# Reading a nanobody interface on a bacterial Rieske protein

An arginine on a beta strand supplies the only positive side chain at this site on a bacterial Rieske domain-containing protein. The rest of the site includes a short helix, neighboring strands and loops, where acidic and nonpolar residues mix.

Target sequence: MSAFVKAARVAELAPGTMKQVAIGPRRVLLANVGGQFFAVDDTCTHEDASLSRGVLRGEWVKCPLHGSRFNVRTGEVVEDPASETLATYPVRIEGDEVWIGTPS

Starting nanobody: EVQLVESGGGLVQPGGSLTLSCAASGSLSGFLIVAWYRQAPGKKRELVAGITSDGSTYYMDSVKGRFTISRDNAKNSVYLQMNSLRAEDTAVYYCAAIGRRGGLYQYYWGQGTLVTVSS

Modelled complex:
């Protein structure tokens, strides 16, 4: 069962920026990459650090603690020391609203 | 394409007021959102207030109740009334028009206007 909740308005994130949003008990990183929105777990899989406090460059986010990098579109690790993928969340855009569903 | 020019920035004392204006080179009615953003030195650009094509408005929490966004379609302009200004409101303020094309959001930015709140 996919339930979507309003997480943000489009204008809240300029291109090239990201923020943490809460989806129930989950902390989710929402990123605007060139006008497209992606959502992944906000917690780095290497150490318990918030990815949204790191650096977003293109489709990649760099964890502020040990520098692991992840692709925000796919959740895949692109630079160690992390070795586990991030969960991704479906994103639905309706007008000026960004809606996030549960991970599939 | 639209060009945006901000004006109305300046130096103001804490507790004071300013009105920022954003004049567009063409109609703003075709854009989904027109919004004000701000950026202080060393900080990320952040949304301040937005107004949708249907007139709905929204604000960041720290300015709610102090700032008001409005539009004048006849003048192709959007305004930000800023009251009860605080030192932390010091920033360059940018106007943006946001449209949607093919599932992508396109942003058109002004050059910015500086607001300094200082005693």
């Amino acid at each position: 069962m996919s339930a979507f909740v309003k997480a943000a308005r489009v204008a809240e994130l300029a291109p090239g920026t990201m923020k943490q949003v809460a989806i129930g008990p989950r902390r989710v990183l929402l990123a605007n990459v060139g006008g497209q929105f992606f959502a992944v777990d906000d917690t780095c899989t290497h150490e318990d650090a918030s990815l949204s406090r790191g650096v977003l460059r293109g489709e990649w986010v760099k964890c502020p603690l040990h520098g692991s990098r992840f692709n925000v579109r796919t959740g895949e690790v692109v630079e160690d020391p992390a070795s586990e993928t991030l969960a991704t969340y479906p994103v639905r855009i309706e007008g000026d609203e960004v809606w996030i569903g549960t991970p599939s | 394409e639209v060009q945006l020019v901000e004006s109305g920035g300046g130096l103001v004392q804490p507790g004071g007021s300013l009105t920022l204006s954003c004049a567009a080179s063409g109609s703003l009615s075709g854009f989904l959102i027109v919004a004000w953003y701000r950026q202080a030195p060393g900080k990320k650009r952040e949304l301040v207030a937005g107004i949708t094509s249907d007139g709905s408005t929204y604000y960041m929490d720290s300015v709610k109740g102090r700032f008001t966004i409005s539009r004048d379609n006849a003048k192709n302009s959007v305004y930000l009334q800023m009251n009860s200004l605080r030192a932390e409101d010091t920033a360059v303020y940018y106007c943006a028009a946001i449209g949607r094309r093919g599932g992508l959001y396109q942003y058109y930015w002004g050059q910015g206007t500086l607001v300094t709140v200082s005693s």

All structures and binding outcomes here are computed predictions, with no measured affinities behind them. Numbering runs sequentially along each chain and follows no antibody scheme. Each design edits the parent, meaning the best nanobody so far.

## Design 1: Glutamate in place of Tyr58

For this binder, glutamate in place of Tyr58 is predicted to help binding. The CDR2 tyrosine rests against target Arg9 and Ala11. Glutamate keeps the Arg9 contact and adds a salt bridge, which plausibly outweighs repulsion from nearby target Glu12. Elsewhere, binder Tyr107 trades its hydrogen bonds with the target backbone for one with target Asn32. This design becomes the parent.

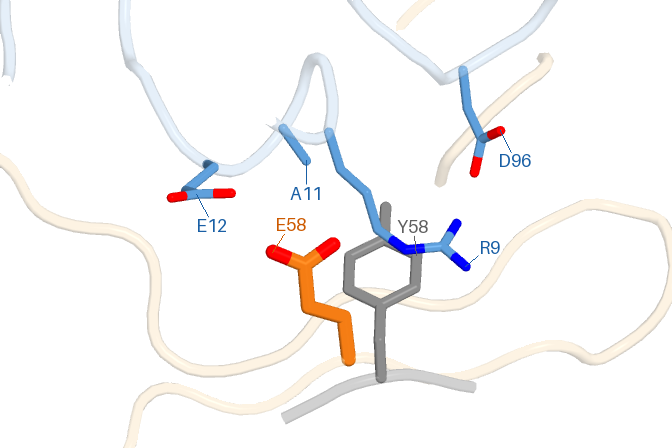
Glutamate (orange) in place of Tyr58 (gray), with target Arg9, Ala11, Glu12 and Asp96 in blue. The close-ups each come from a single predicted structure, whose polar contacts are dashed; the text goes by what most predictions agree on, which may be fewer bonds.

## Design 2: Valine in place of Leu32

Valine in place of Leu32 receives a neutral binding prediction. In CDR1, leucine touches target Gly95 and Asp96, while the shorter valine reaches only Asp96. The Gly95 contact seems to matter little, and the parent stays.

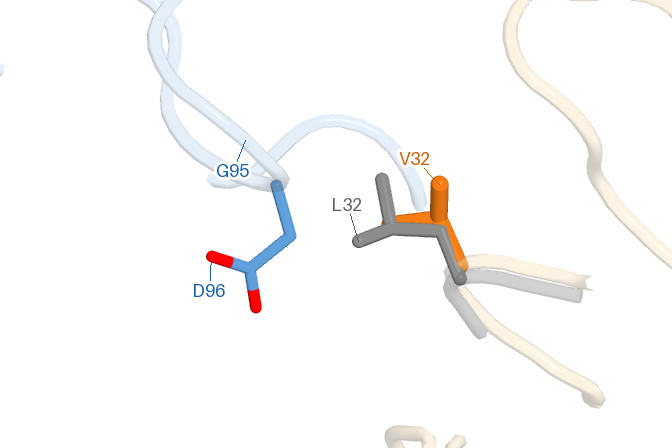
Valine in place of Leu32, beside target Gly95 and Asp96.

## Design 3: Aspartate in place of Glu58

With aspartate in place of Glu58, predicted target engagement falls below the parent's. The variant has no reliable bound structure. Aspartate keeps the charge but is one methylene shorter, so it may reach target Arg9 poorly. Glutamate stays.

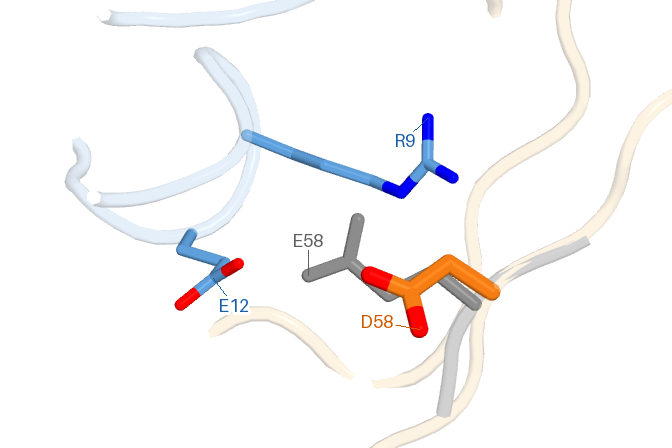
Aspartate in place of Glu58, with target Arg9 and Glu12.

## Design 4: Leucine in place of Ile98

Leucine in place of Ile98 greatly weakens predicted binding. The CDR3 isoleucine lies against target Ala11, whereas the variant cannot be placed with confidence. These side chains are isomers, which suggests that branching matters, perhaps for loop shape. Isoleucine stays.

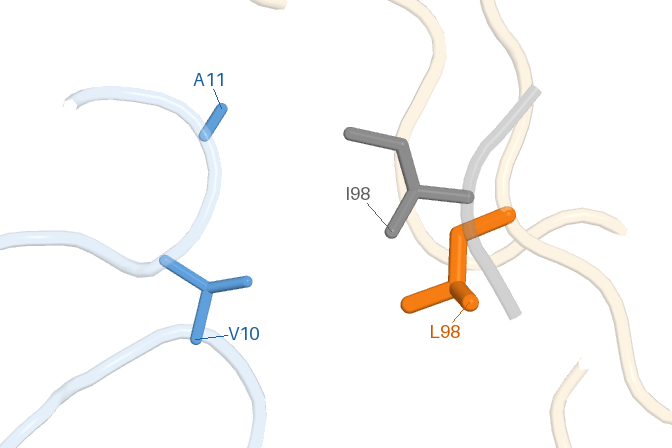
Leucine in place of Ile98, laid onto the parent's pose near target Val10 and Ala11.

## Design 5: Phenylalanine in place of Tyr107

Next is phenylalanine in place of Tyr107, predicted to leave binding about the same. Without its hydroxyl, this CDR3 ring loses the hydrogen bond to target Asn32, but keeps target Pro15 and adds Val10 and Ala14. Gains and losses, including some elsewhere, appear to cancel. The parent stays.

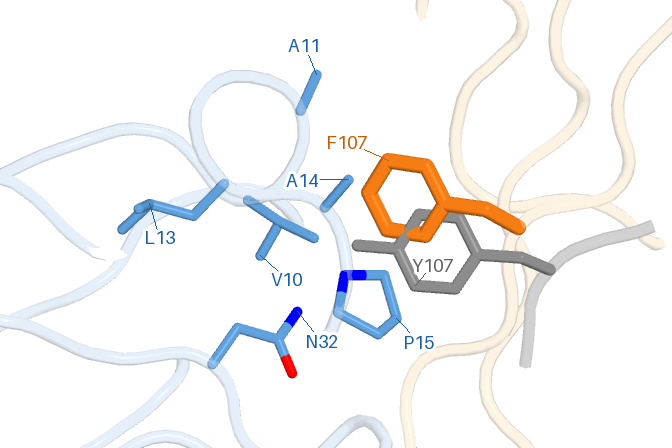
Phenylalanine in place of Tyr107, with target Val10, Ala14, Pro15 and Asn32.

## Design 6: Serine in place of Leu32

For this binder, serine in place of Leu32 is predicted to help binding greatly. Leucine's packing against target Gly95 and Asp96 gives way to a hydrogen bond with Asp96. Binder Tyr105 also moves its hydrogen bond from the Gly95 backbone to Asp96. The carboxylate probably prefers these hydroxyl donors to a hydrocarbon neighbor. Ser32 joins Glu58 in the new parent.

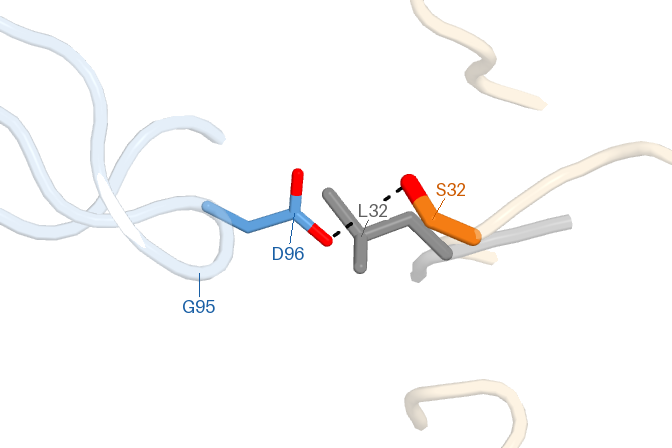
Serine in place of Leu32, beside target Gly95 and Asp96.

## Design 7: Phenylalanine in place of Tyr107, alongside Ser32

On this parent, phenylalanine in place of Tyr107 receives an unfavorable binding prediction. The ring again exchanges its bond to target Asn32 for contact with Val10 and Ala14. This time binder Tyr105 also loses its packing against target Gly35, which may tip the balance. Tyrosine stays.

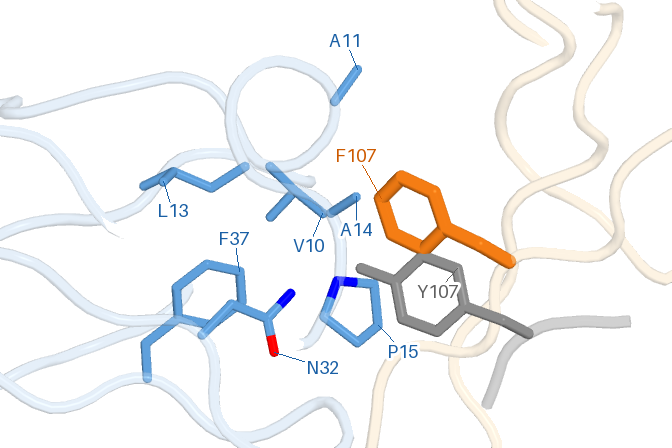
Phenylalanine in place of Tyr107, among target Val10, Ala14, Pro15 and Asn32.

## Design 8: Tryptophan in place of Thr52

With tryptophan in place of Thr52, predicted engagement drops far below the parent's. The CDR2 threonine only grazes target Arg9, and the variant yields no dependable pose. A lightly used position may still lack room for an indole. Threonine stays.

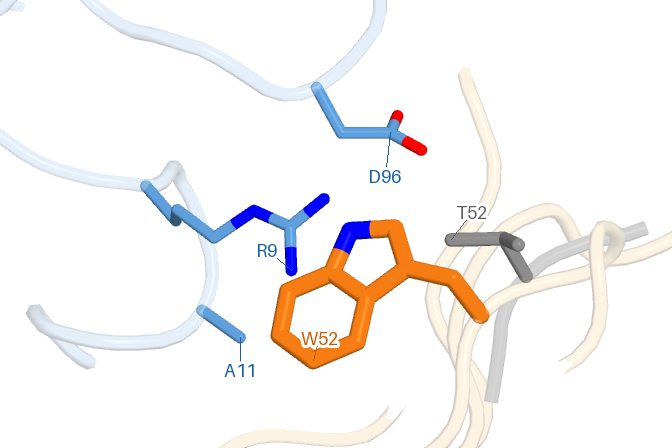
Tryptophan in place of Thr52, with target Arg9, Ala11 and Asp96.

## Design 9: Arginine in place of Ile33

Arginine in place of Ile33 sharply weakens predicted binding. The CDR1 isoleucine sits against target Ala11 and Asp96, and no convincing complex emerges with arginine. Although it could in principle pair with Asp96, a long, charged side chain probably cannot reproduce that packing. Isoleucine stays.

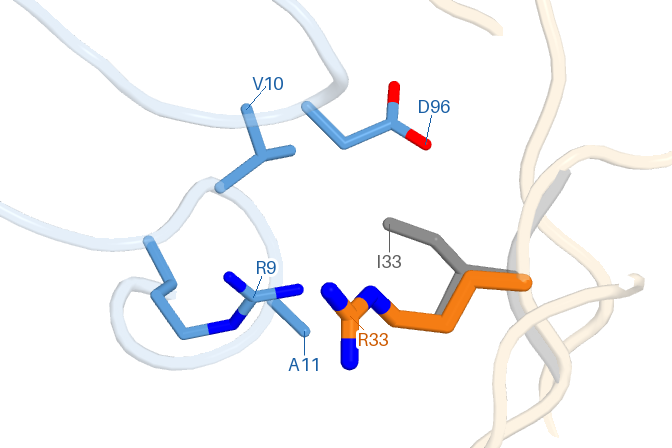
Arginine in place of Ile33, laid onto the parent's pose near target Arg9, Ala11 and Asp96.

## Design 10: Threonine in place of Ser32

Next is threonine in place of Ser32, predicted to reduce binding greatly. Threonine keeps a hydroxyl but loses the bond to target Asp96 and makes no lasting target contact. Binder Tyr105 lets go of Asp96 too. The added methyl may disturb the geometry both donors need. Serine stays.

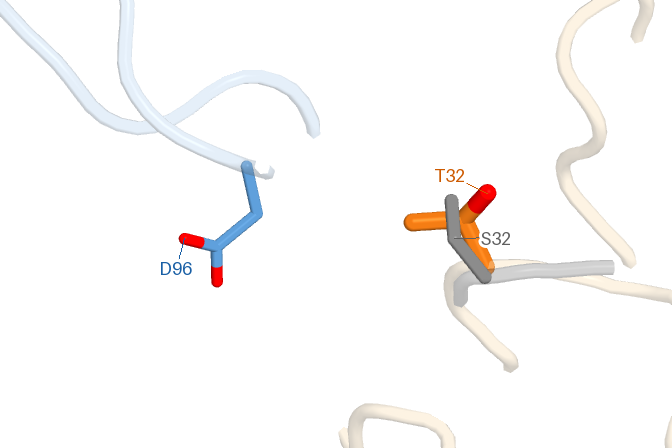
Threonine in place of Ser32, beside target Asp96.

## Design 11: Tryptophan in place of Arg100

For this binder, tryptophan in place of Arg100 is expected to help binding. Both CDR3 side chains lean on target Ile93, so the contacts alone do not explain the gain. A broad aromatic face plausibly suits that nonpolar partner better. Trp100 is carried forward with Ser32 and Glu58.

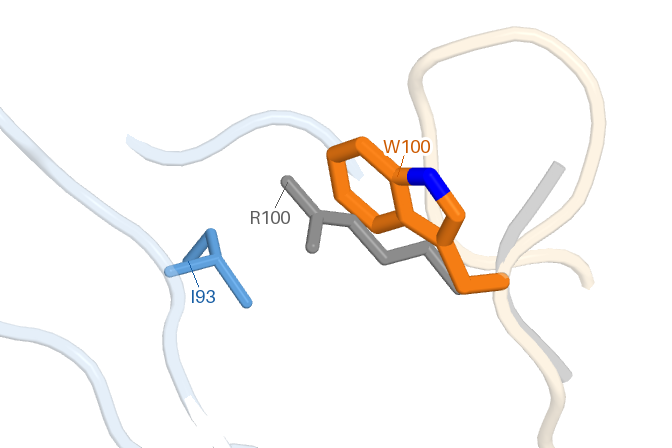
Tryptophan in place of Arg100, beside target Ile93.

## Design 12: Tryptophan in place of Tyr105

Tryptophan in place of Tyr105 receives a strongly unfavorable binding prediction. Either CDR3 residue touches target Val10, Gly35, Phe37, Ile93 and Asp96 and bonds backbone to backbone with Gly35. However, tryptophan loses the hydrogen bond to Asp96, as does binder Ser32. Packing apparently cannot compensate, and tyrosine stays.

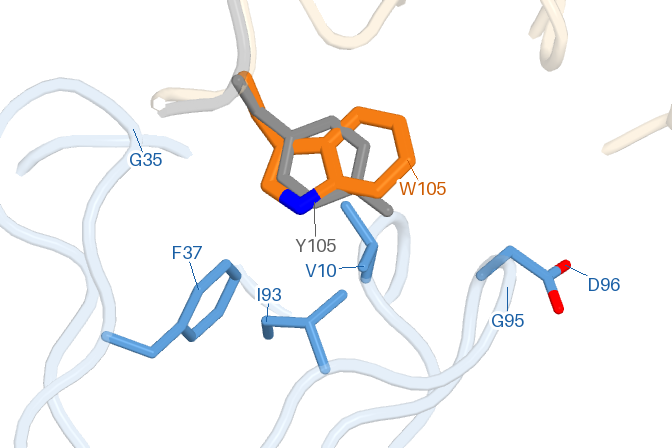
Tryptophan in place of Tyr105, among target Val10, Gly35, Phe37, Ile93 and Asp96.

## Design 13: Phenylalanine in place of Tyr107, alongside Trp100

With phenylalanine in place of Tyr107, predicted engagement is now far below the parent's. Tyrosine holds target Pro15 and Asn32, while the variant has no trustworthy placement. The contacts do not reveal why the penalty grows, but an edit's effect evidently depends on its parent. Tyrosine stays.

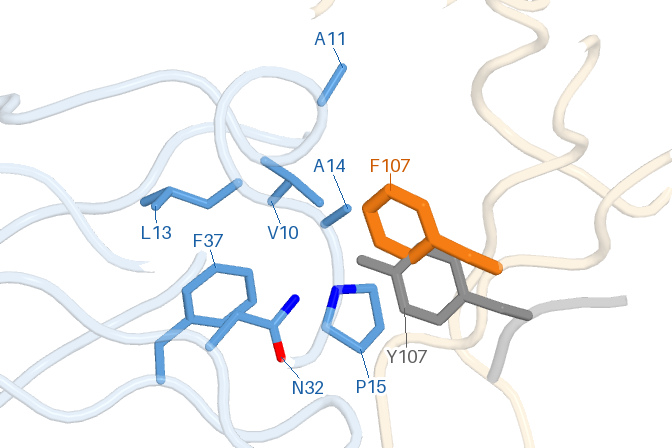
Phenylalanine in place of Tyr107, near target Val10, Pro15, Asn32 and Phe37.

## Design 14: Asparagine in place of Tyr107

Asparagine in place of Tyr107 severely weakens predicted binding. Its bound arrangement is uncertain. Asparagine can form hydrogen bonds, but it probably lacks the size to cover target Pro15 while reaching Asn32. The parent stays.

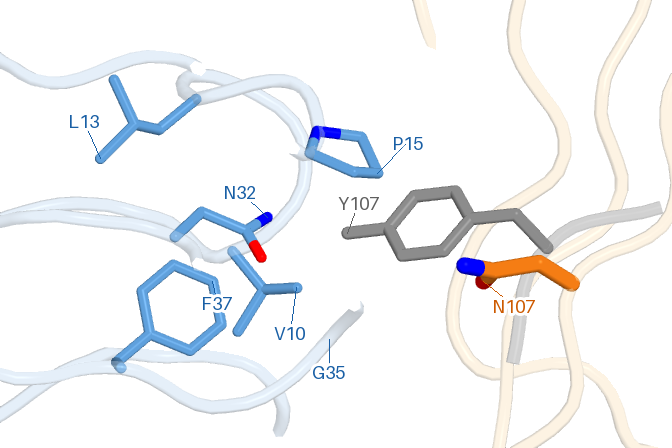
Asparagine in place of Tyr107, laid onto the parent's pose near target Pro15 and Asn32.

## Design 15: Tyrosine in place of Glu58

Next is tyrosine in place of Glu58, predicted to reduce binding. Restoring the starting residue recovers contact with target Ala11 but gives up the salt bridge to Arg9. As in the first design, the charge pair appears to be worth more. Glutamate stays.

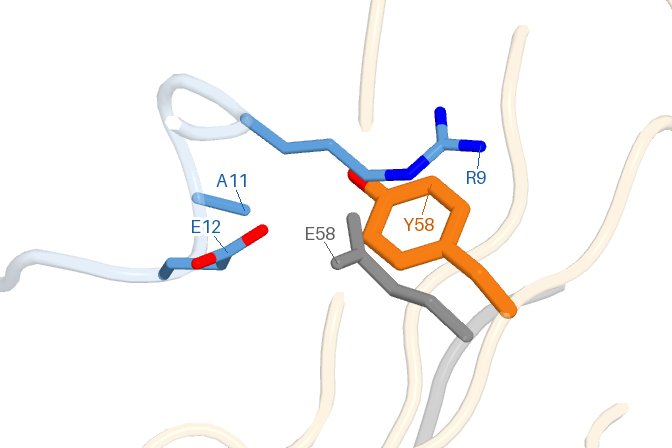
Tyrosine in place of Glu58, with target Arg9, Ala11 and Glu12.

## Design 16: Phenylalanine in place of Tyr105

For this binder, phenylalanine in place of Tyr105 is predicted to hinder binding. The ring keeps its other partners but loses target Asp96. Binder Ser32 also releases Asp96, and binder Ile33 leaves target Ala11. The hydroxyl thus seems to steady its CDR1 neighbors. Tyrosine stays.

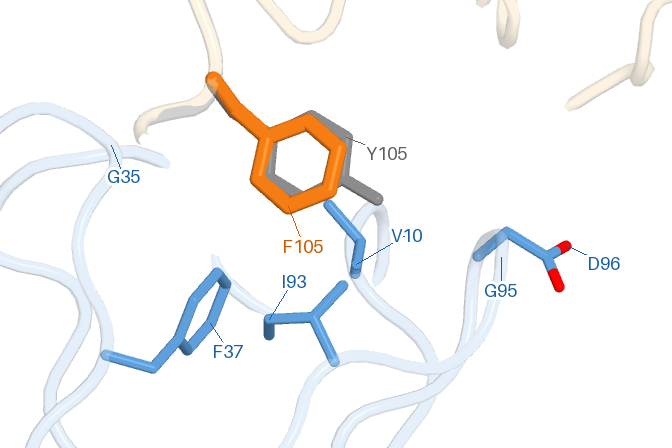
Phenylalanine in place of Tyr105, among target Val10, Gly35, Phe37, Ile93 and Asp96.

## Design 17: Threonine in place of Ile33

Threonine in place of Ile33 receives a strongly unfavorable binding prediction. No reliable pose shows what becomes of the packing against target Ala11 and Asp96. Together with the arginine result, this suggests a need for nonpolar bulk here. Isoleucine stays.

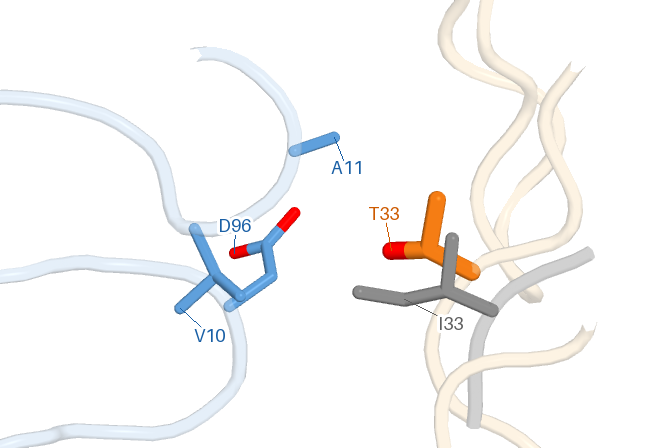
Threonine in place of Ile33, with target Val10, Ala11 and Asp96.

## Design 18: Tryptophan in place of Tyr107

With tryptophan in place of Tyr107, predicted engagement is greatly reduced. The indole keeps target Pro15 and spreads over Val10, Ala11, Leu13 and Ala14, but loses the Asn32 bond. Binder Tyr105 also stops packing against target Gly35 and Asp96, suggesting that the larger ring displaces its neighbors. The parent stays.

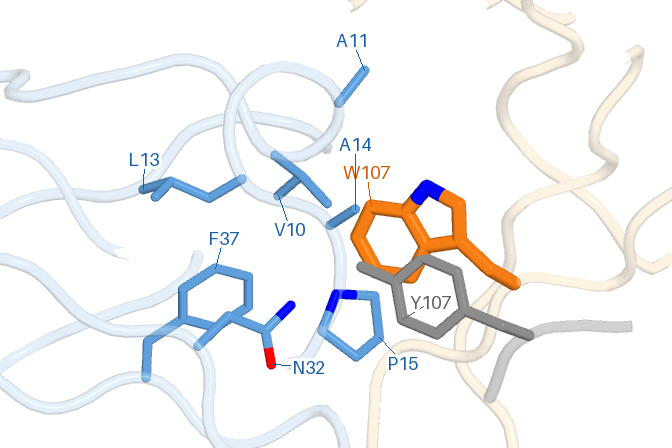
Tryptophan in place of Tyr107, among target Val10, Ala11, Leu13, Ala14, Pro15 and Asn32.

## The resulting nanobody

Design 11 is best overall, carrying Ser32, Glu58 and Trp100. It is predicted to bind far better than the start, and its interface is modelled with confidence.

Final sequence: EVQLVESGGGLVQPGGSLTLSCAASGSLSGFSIVAWYRQAPGKKRELVAGITSDGSTEYMDSVKGRFTISRDNAKNSVYLQMNSLRAEDTAVYYCAAIGWRGGLYQYYWGQGTLVTVSS

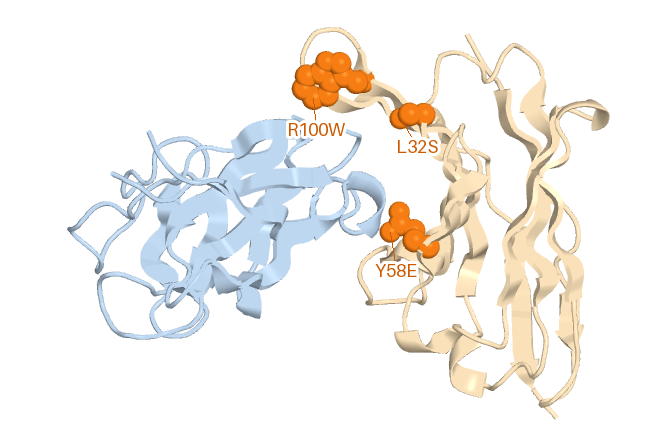
The whole final complex, with the target pale blue, the binder pale orange and the side chains that differ from the start as orange spheres.

## What this target wants from a binder

The predictions favor well-placed hydroxyls at target Asp96, supplied by binder Ser32 and Tyr105. They also favor glutamate at binder position 58 to reach target Arg9, tryptophan at 100 against target Ile93, and tyrosine at 107 to span target Pro15 and Asn32. Binder Ile33, Thr52 and Ile98 outperform the replacements tried.

They argue against tryptophan at binder positions 52, 105 and 107, polar or charged residues at 33, and removing the hydroxyl from Tyr105 or Tyr107 in the finished interface. Even close relatives, such as threonine at 32, aspartate at 58 and leucine at 98, lower predicted binding, so length and branching deserve as much attention as chemical class.